Side-chain replacements in a nanobody against a nucleotidyltransferase domain

The target was a polymerase beta nucleotidyltransferase domain-containing protein from Bacillota, possibly one domain of it: MQPELNINAVVEYLKEQTDLAAAYLFGSFARSRARRNSDVDIAILFSQPDGDKFARFERRLDLEIALEKVVRRPVQVVDLETASPVLQRQVRKYGILLLEKDHRRRVEFDVRSRRHYFDMQRVYRLRNEAILKTLGD

The starting binder was a nanobody (VHH): QVQLVESGGGLVQPGGSLRLSCAASGSILSTLYTGWYRQAPGEQRESVASMNTEGNTRYADSVKGRFTISRDNAKNTVALQMNSLKPEDTAVYYCHAVRPIGYLNLQYWGQGTQVTVSS

Modelled complex:
């Protein structure tokens, strides 16, 4: 049985933030596989694509701290734009959209993330084929 | 495993100064993101000052020019020098450290130290 998560309280907190374009629940809670000690995983897309790295790291920490009080368990907040292509795909495929304040930015990110993932898969396929040829049978 | 212990809080008059110190064990602070948060009654915990592993610092607007964060690597401590204190600085101050591991942030907190600014 999955532990309860107060999604409404999470959404209400996130709505008050003026620097978010979108936010997703992902990880075990989004896939209905959460356990007693599961973290809550939130992916965010900042309103501005360009930002000071230190300021953004600190902003994510502030969000984690506030949300941990809301949900009474550890929270991880990921910057979706700088996450790995694999993680971005997992959020796109299995994530639950909690908030969308900037539809255009979210859609533009989605398109770029899909293209980048496809390009990376092509590179990995070519590399794997080369490895298999060198290993032989 | 990382333990943080604050000291230096107390009662001070407006315009006064205090120096908070945070001693760490179980890890080397220069390898961590470190900082100070504060929380007044009925309010949310807010960032006051922070330092990354490279030594770059950031401050809340409400404390810029009055507060200074510093780290002493030999003593494995981080300090907050608080000058020109105001009644609105009254809060419990928490030492904070973060170890980034991939996309995860392992956070560590002290128990907090009370700062009261009152005439």
């Amino acid at each position: 049985m999955q532990p309860e998560l107060n999604i409404n309280a999470v959404v209400e907190y996130l709505k008050e933030q003026t620097d978010l374009a979108a936010a997703y629940l992902f990880g075990s809670f989004a896939r209905s596989r959460a356990r007693r000690n599961s973290d809550v995983d939130i992916a965010i897309l900042f309103s501005q694509p360009d930002g000071d790295k230190f300021a953004r790291f600190e902003r994510r920490l502030d969000l984690e701290i506030a949300l941990e009080k809301v949900v009474r368990r550890p929270v991880q907040v990921v910057d979706l734009e700088t996450a790995s292509p694999v993680l971005q795909r997992q959020v796109r495929k299995y994530g639950i959209l909690l908030l969308e304040k900037d539809h255009r930015r979210r859609v533009e990110f989605d398109v770029r993330s899909r293209r980048h993932y496809f390009d990376m898969q092509r590179v990995y396929r070519l590399r794997n084929e080369a490895i298999l040829k060198t290993l032989g049978d | 495993q990382v333990q943080l212990v604050e000291s230096g809080g107390g009662l001070v008059q407006p315009g006064g100064s205090l120096r908070l110190s945070c001693a760490a064990s179980g890890s080397i602070l220069s390898t961590l993101y470190t900082g100070w948060y504060r929380q007044a009654p009925g309010e949310q915990r807010e960032s006051v000052a922070s330092m990354n592993t490279e030594g770059n610092t950031r401050y809340a607007d409400s404390v810029k020019g009055r507060f200074t964060i510093s780290r002493d690597n030999a003593k494995n401590t981080v300090a907050l020098q608080m000058n020109s204190l105001k009644p609105e600085d009254t809060a419990v101050y928490y030492c904070h450290a973060v170890r980034p591991i991939g996309y995860l942030n392992l956070q560590y907190w002290g128990q907090g130290t009370q700062v009261t600014v009152s005439s």

Residues are numbered sequentially along each chain, without an antibody numbering scheme. All structures and outcomes here were predicted by computation, and none was measured.

The site centred on a helical stretch of the target, where hydrophobic Phe54, Phe57, Leu61 and Ile65 lay among acidic Glu58, Asp62, Glu64 and Glu68. Nearby were the strand residues Asp41, Val75, Gln76 and Val78, the loop residues Phe26 and Asp52, and helical Leu87. The binder met this surface with all three CDRs and part of its framework. Each trial was compared with the baseline, the best design up to that point.

Trial 1. R58G, in CDR2, made the modelled interaction much weaker. The binder's Arg58 had formed salt bridges with the target's Asp52 and Glu58 and lain against Phe54, Ala55 and Glu58. With glycine, the complex could not be placed reliably, so there were no new contacts to compare. Losing both the positive charge and the long side chain probably removed an anchor, although glycine may also have loosened the backbone. Arg58 was kept.

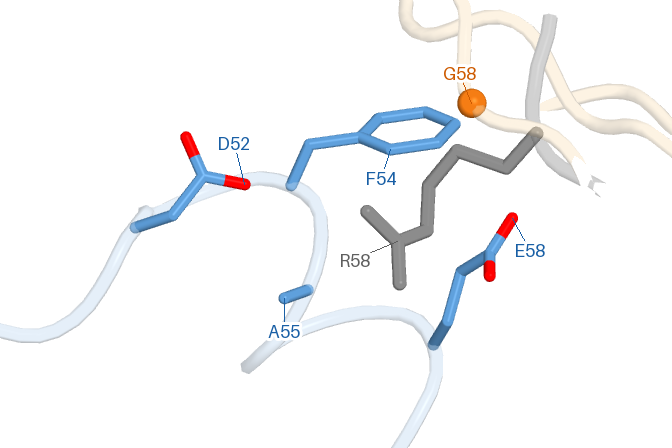
R58G beside the target's Asp52, Phe54, Ala55 and Glu58, with the old side chain in gray, the new one in orange and target residues in blue. These views use one predicted model apiece and draw its polar contacts as dashes; only those that persist from model to model count as bonds in the text.

Trial 2. With Q107K, in CDR3, the modelled interaction became much stronger. Glutamine had made a hydrogen bond to the target's Glu64. Lysine formed salt bridges with Glu64 and Glu68 and a hydrogen bond to the backbone of Val75. Elsewhere, the binder's Tyr33 gained packing against Glu58, and its Asn105 against Glu64. A flexible, positive side chain seemed well matched to these acids, which sit one helical turn apart. Q107K entered the baseline.

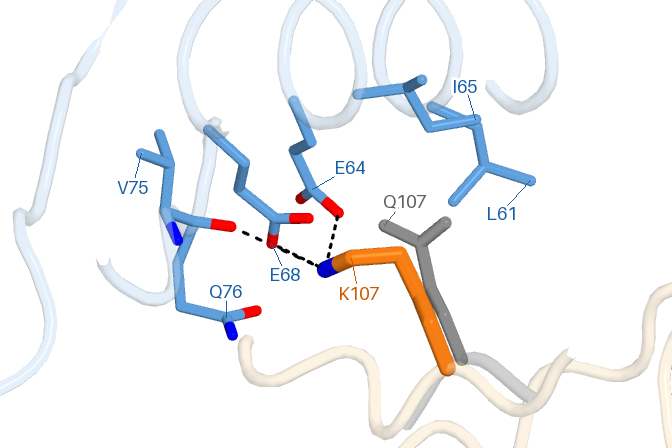
Q107K with the target's Leu61, Glu64, Ile65, Glu68, Val75 and Gln76.

Trial 3. L104I, also in CDR3, strengthened the modelled interaction. Both leucine and isoleucine rested against the target's Gln76, so the contacts did not explain the gain. Isoleucine branches closer to the backbone and may have steadied the loop beside the target's strand. The replacement was carried forward.

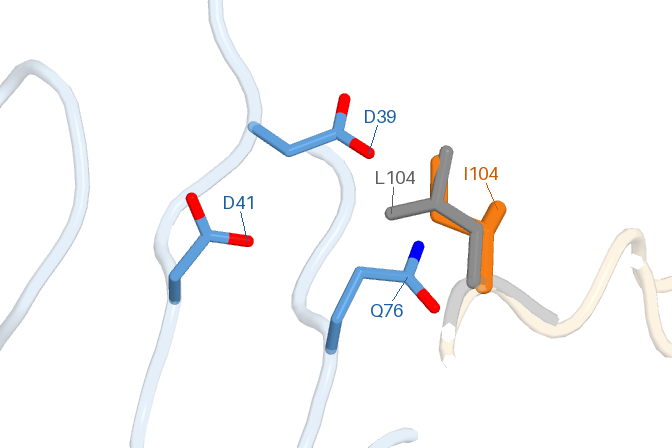
L104I near the target's Asp39, Asp41 and Gln76.

Trial 4. The CDR3 replacement L106T left the modelled interaction about the same. Neither leucine nor the smaller, more polar threonine touched the target consistently, which probably explained the indifference. The baseline kept Leu106.

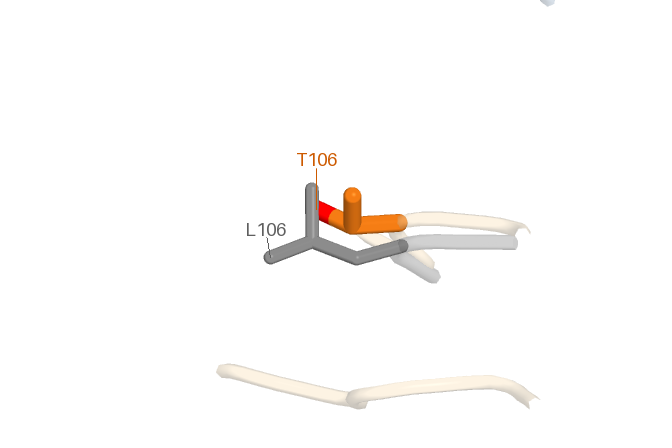
L106T, with no target residue near enough to be drawn.

Trial 5. Y33F, in CDR1, made little difference to the modelled interaction. The binder's Tyr33 had packed against the target's Phe54, Phe57, Glu58 and Leu61 and hydrogen-bonded to Glu58. Phenylalanine kept the hydrophobic partners but lost Glu58. Among other binder residues, Ser47 gained a hydrogen bond to Glu58, Asn105 gained contact with Phe57, and Arg58 stopped packing against Glu58. The hydroxyl appeared dispensable, perhaps because Ser47 compensated. Tyr33 stayed.

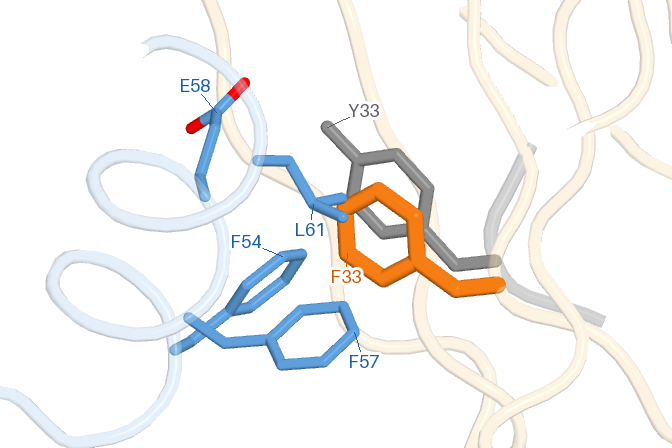
Y33F among the target's Phe54, Phe57, Glu58 and Leu61.

Trial 6. At the same position, Y33D weakened the modelled interaction. Aspartate touched only the target's Phe57, giving up tyrosine's contacts with Phe54, Glu58 and Leu61. It also brought a negative charge to a hydrophobic patch bordered by an acid. Together with the phenylalanine result, this suggested that a large nonpolar ring suited the position. The replacement was dropped.

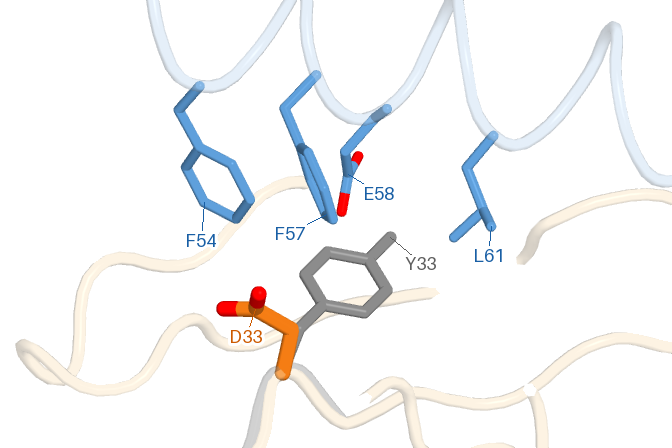
Y33D with the target's Phe54, Phe57, Glu58 and Leu61.

Trial 7. The modelled interaction grew weaker with Y103L, in CDR3. Tyrosine had spanned the target's Phe26, Gln76, Val78 and Leu87, whereas leucine reached only Val78 and Leu87. Hydrophobic character alone was apparently insufficient without the length and flat face of the ring. Tyr103 was retained.

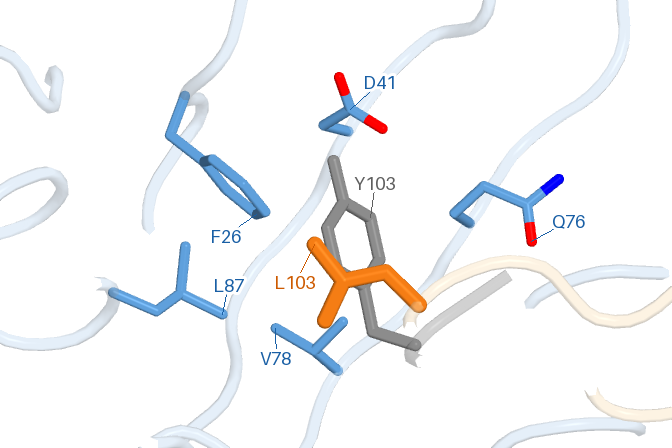
Y103L with the target's Phe26, Asp41, Gln76, Val78 and Leu87.

Trial 8. After N56L, in CDR2, the modelled interaction was essentially unchanged. Leucine lay against the target's Phe54, as asparagine had, and the binder's Val98 gained contact with Phe57. A more hydrophobic side chain might have suited an aromatic neighbour, but it found no additional partner. The baseline kept Asn56.

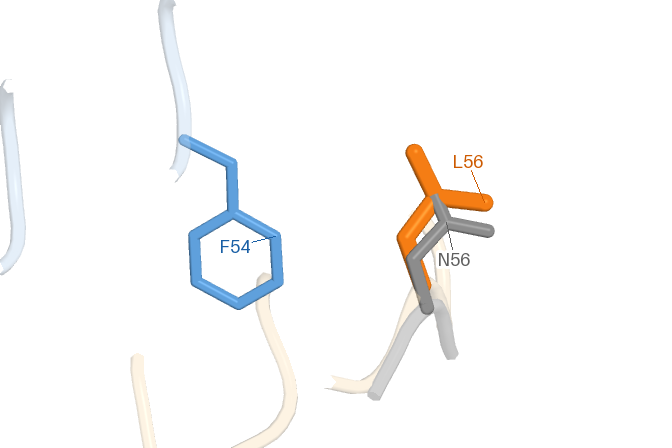
N56L next to the target's Phe54.

Trial 9. S50T, in CDR2, had no clear effect on the modelled interaction. Threonine preserved serine's hydrogen bond to the target's Glu58 and added packing against that residue. Meanwhile, the binder's framework Tyr37 lost its hydrogen bond to Asp62. The gain and loss may have cancelled, and Ser50 remained.

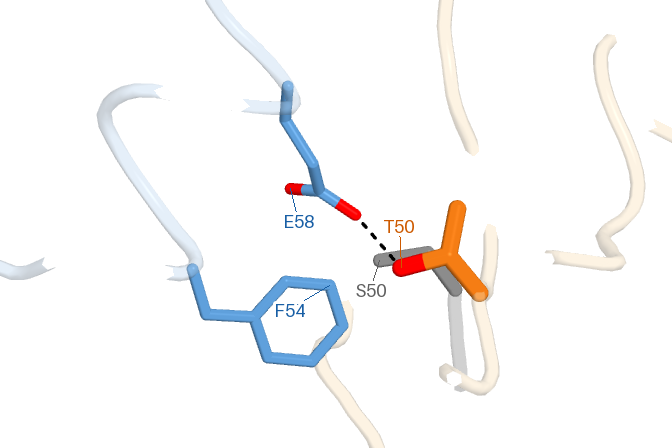
S50T near the target's Phe54 and Glu58.

Trial 10. P100T, in CDR3, gave a stronger modelled interaction. Proline had made no lasting contact with the target, and threonine only grazed Phe57. So light a touch hardly accounted for the result. Removing proline's ring may have let the loop settle more comfortably. P100T joined Q107K and L104I in the baseline.

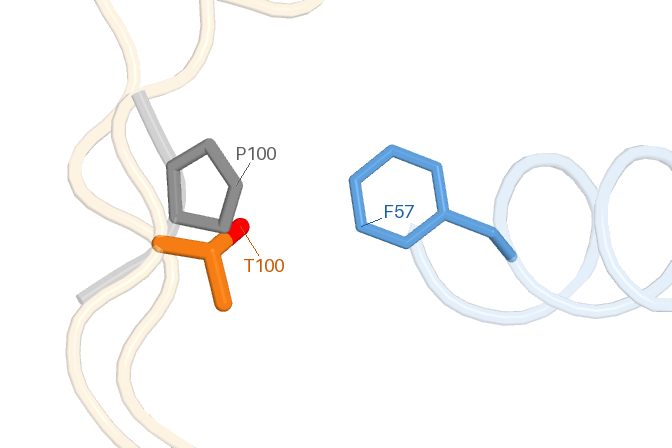
P100T beside the target's Phe57.

Trial 11. The modelled interaction held about level with N52D, in CDR2. The binder's Asn52 had packed against the target's Phe54, and the similarly shaped aspartate did likewise. The new charge formed no salt bridge and seemed to be tolerated here. The replacement was not adopted.

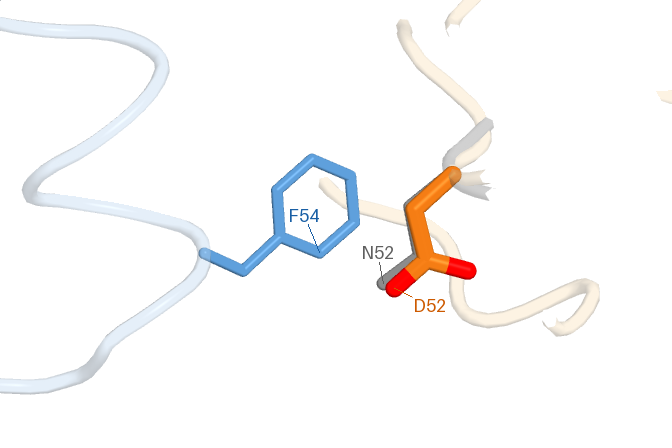
N52D next to the target's Phe54.

Trial 12. Y103R, in CDR3, made the modelled interaction weaker. Arginine kept tyrosine's contacts with the target's Phe26 and Val78 and formed a salt bridge with Asp41, but lost Gln76 and Leu87. Like leucine, it covered only part of the patch, and the new charge pair apparently could not make up for that. Tyr103 again stayed.

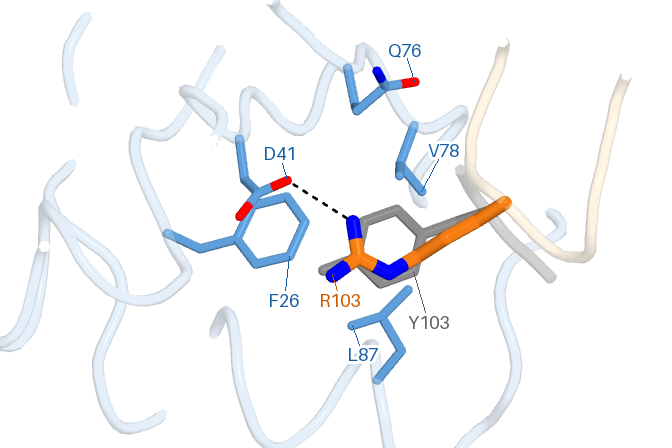
Y103R with the target's Phe26, Asp41, Gln76, Val78 and Leu87.

Trial 13. N52F, in CDR2, left the modelled interaction much as it was. Where asparagine had touched only the target's Phe54, phenylalanine also reached Phe57 and Glu58. The binder's Arg58 gained a salt bridge with the target's Asp52, which the baseline by then lacked, but Tyr33 lost contact with Phe54. The new ring may partly have taken over surface that Tyr33 already covered. Asn52 was kept.

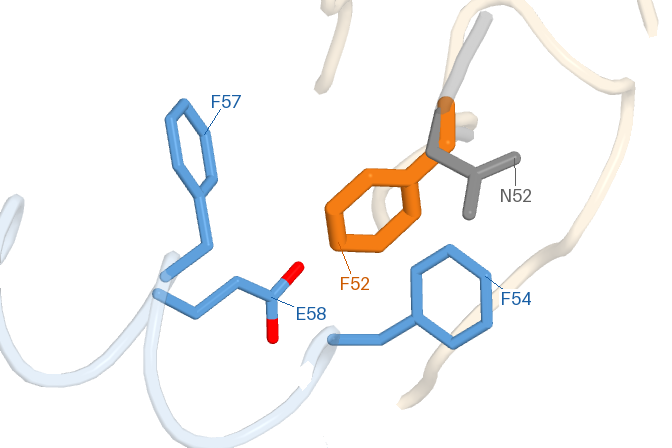
N52F with the target's Phe54, Phe57 and Glu58.

Trial 14. A weaker modelled interaction followed R58Y, in CDR2. Tyrosine still packed against the target's Phe54 and Glu58, but arginine's contact with Ala55 and salt bridge to Glu58 were gone. Read alongside the glycine result, this suggested that bulk supplied part of arginine's contribution and that its charge mattered too. Arg58 remained in the baseline.

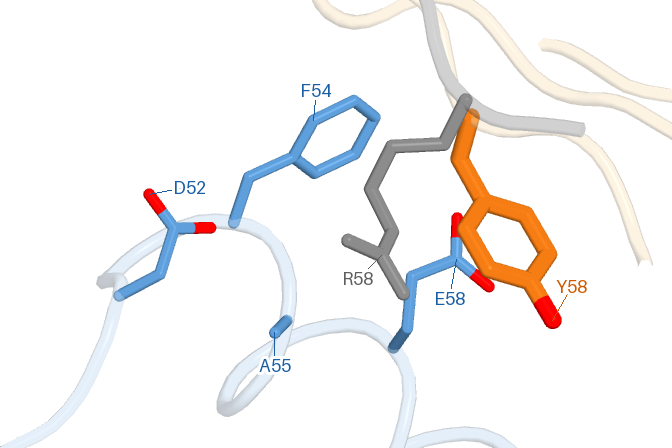
R58Y with the target's Asp52, Phe54, Ala55 and Glu58.

Trial 15. With V98M, in CDR3, the modelled interaction became much weaker. Valine had packed against the target's Leu61, and methionine touched both Leu61 and Phe57. These contacts did not explain the loss. The longer side chain may have crowded the interface, or valine's branching may have supported the base of the loop. The replacement was discarded.

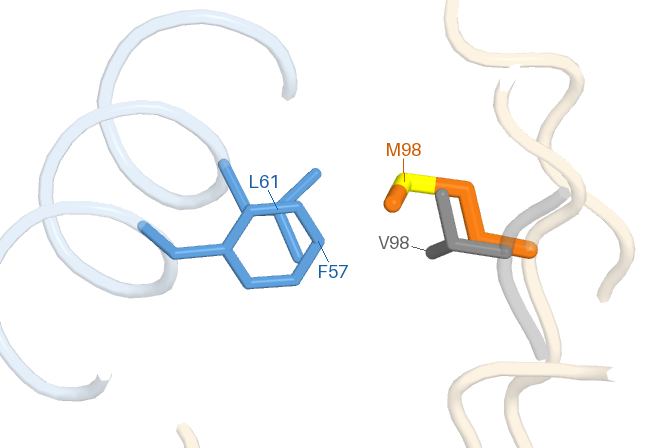
V98M beside the target's Phe57 and Leu61.

The best design overall carried P100T/L104I/Q107K. Its modelled interaction was much stronger than that of the starting nanobody, and its interface was predicted with confidence.

Final sequence: QVQLVESGGGLVQPGGSLRLSCAASGSILSTLYTGWYRQAPGEQRESVASMNTEGNTRYADSVKGRFTISRDNAKNTVALQMNSLKPEDTAVYYCHAVRTIGYINLKYWGQGTQVTVSS

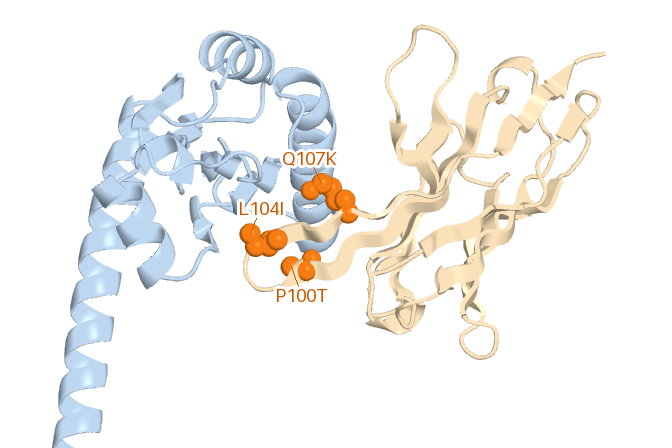
The whole final complex, with the target in pale blue, the binder in pale orange and the side chains that differ from the start as orange spheres.

For this target, the predictions favored positive charges facing the helix's acids and aromatic rings over its hydrophobic patches. On the binder, that meant Lys107 toward the target's Glu64 and Glu68, and Arg58 toward Glu58. It also meant tyrosine or phenylalanine at position 33, over Phe54, Phe57 and Leu61, and Tyr103 across Phe26, Gln76, Val78 and Leu87. Within CDR3, the branched side chains Val98, Thr100 and Ile104 were preferred to the alternatives compared, for reasons the contacts left open. The binder's Tyr37, Asn105 and Trp109 also supported the interface but were never varied, while positions 50, 52, 56 and 106 tolerated the replacements tried without gaining from them. The predictions argued against removing the arginine at 58, putting an acid at 33, trading the ring at 103 for leucine or arginine, and lengthening 98 to methionine, even where such a change added a contact.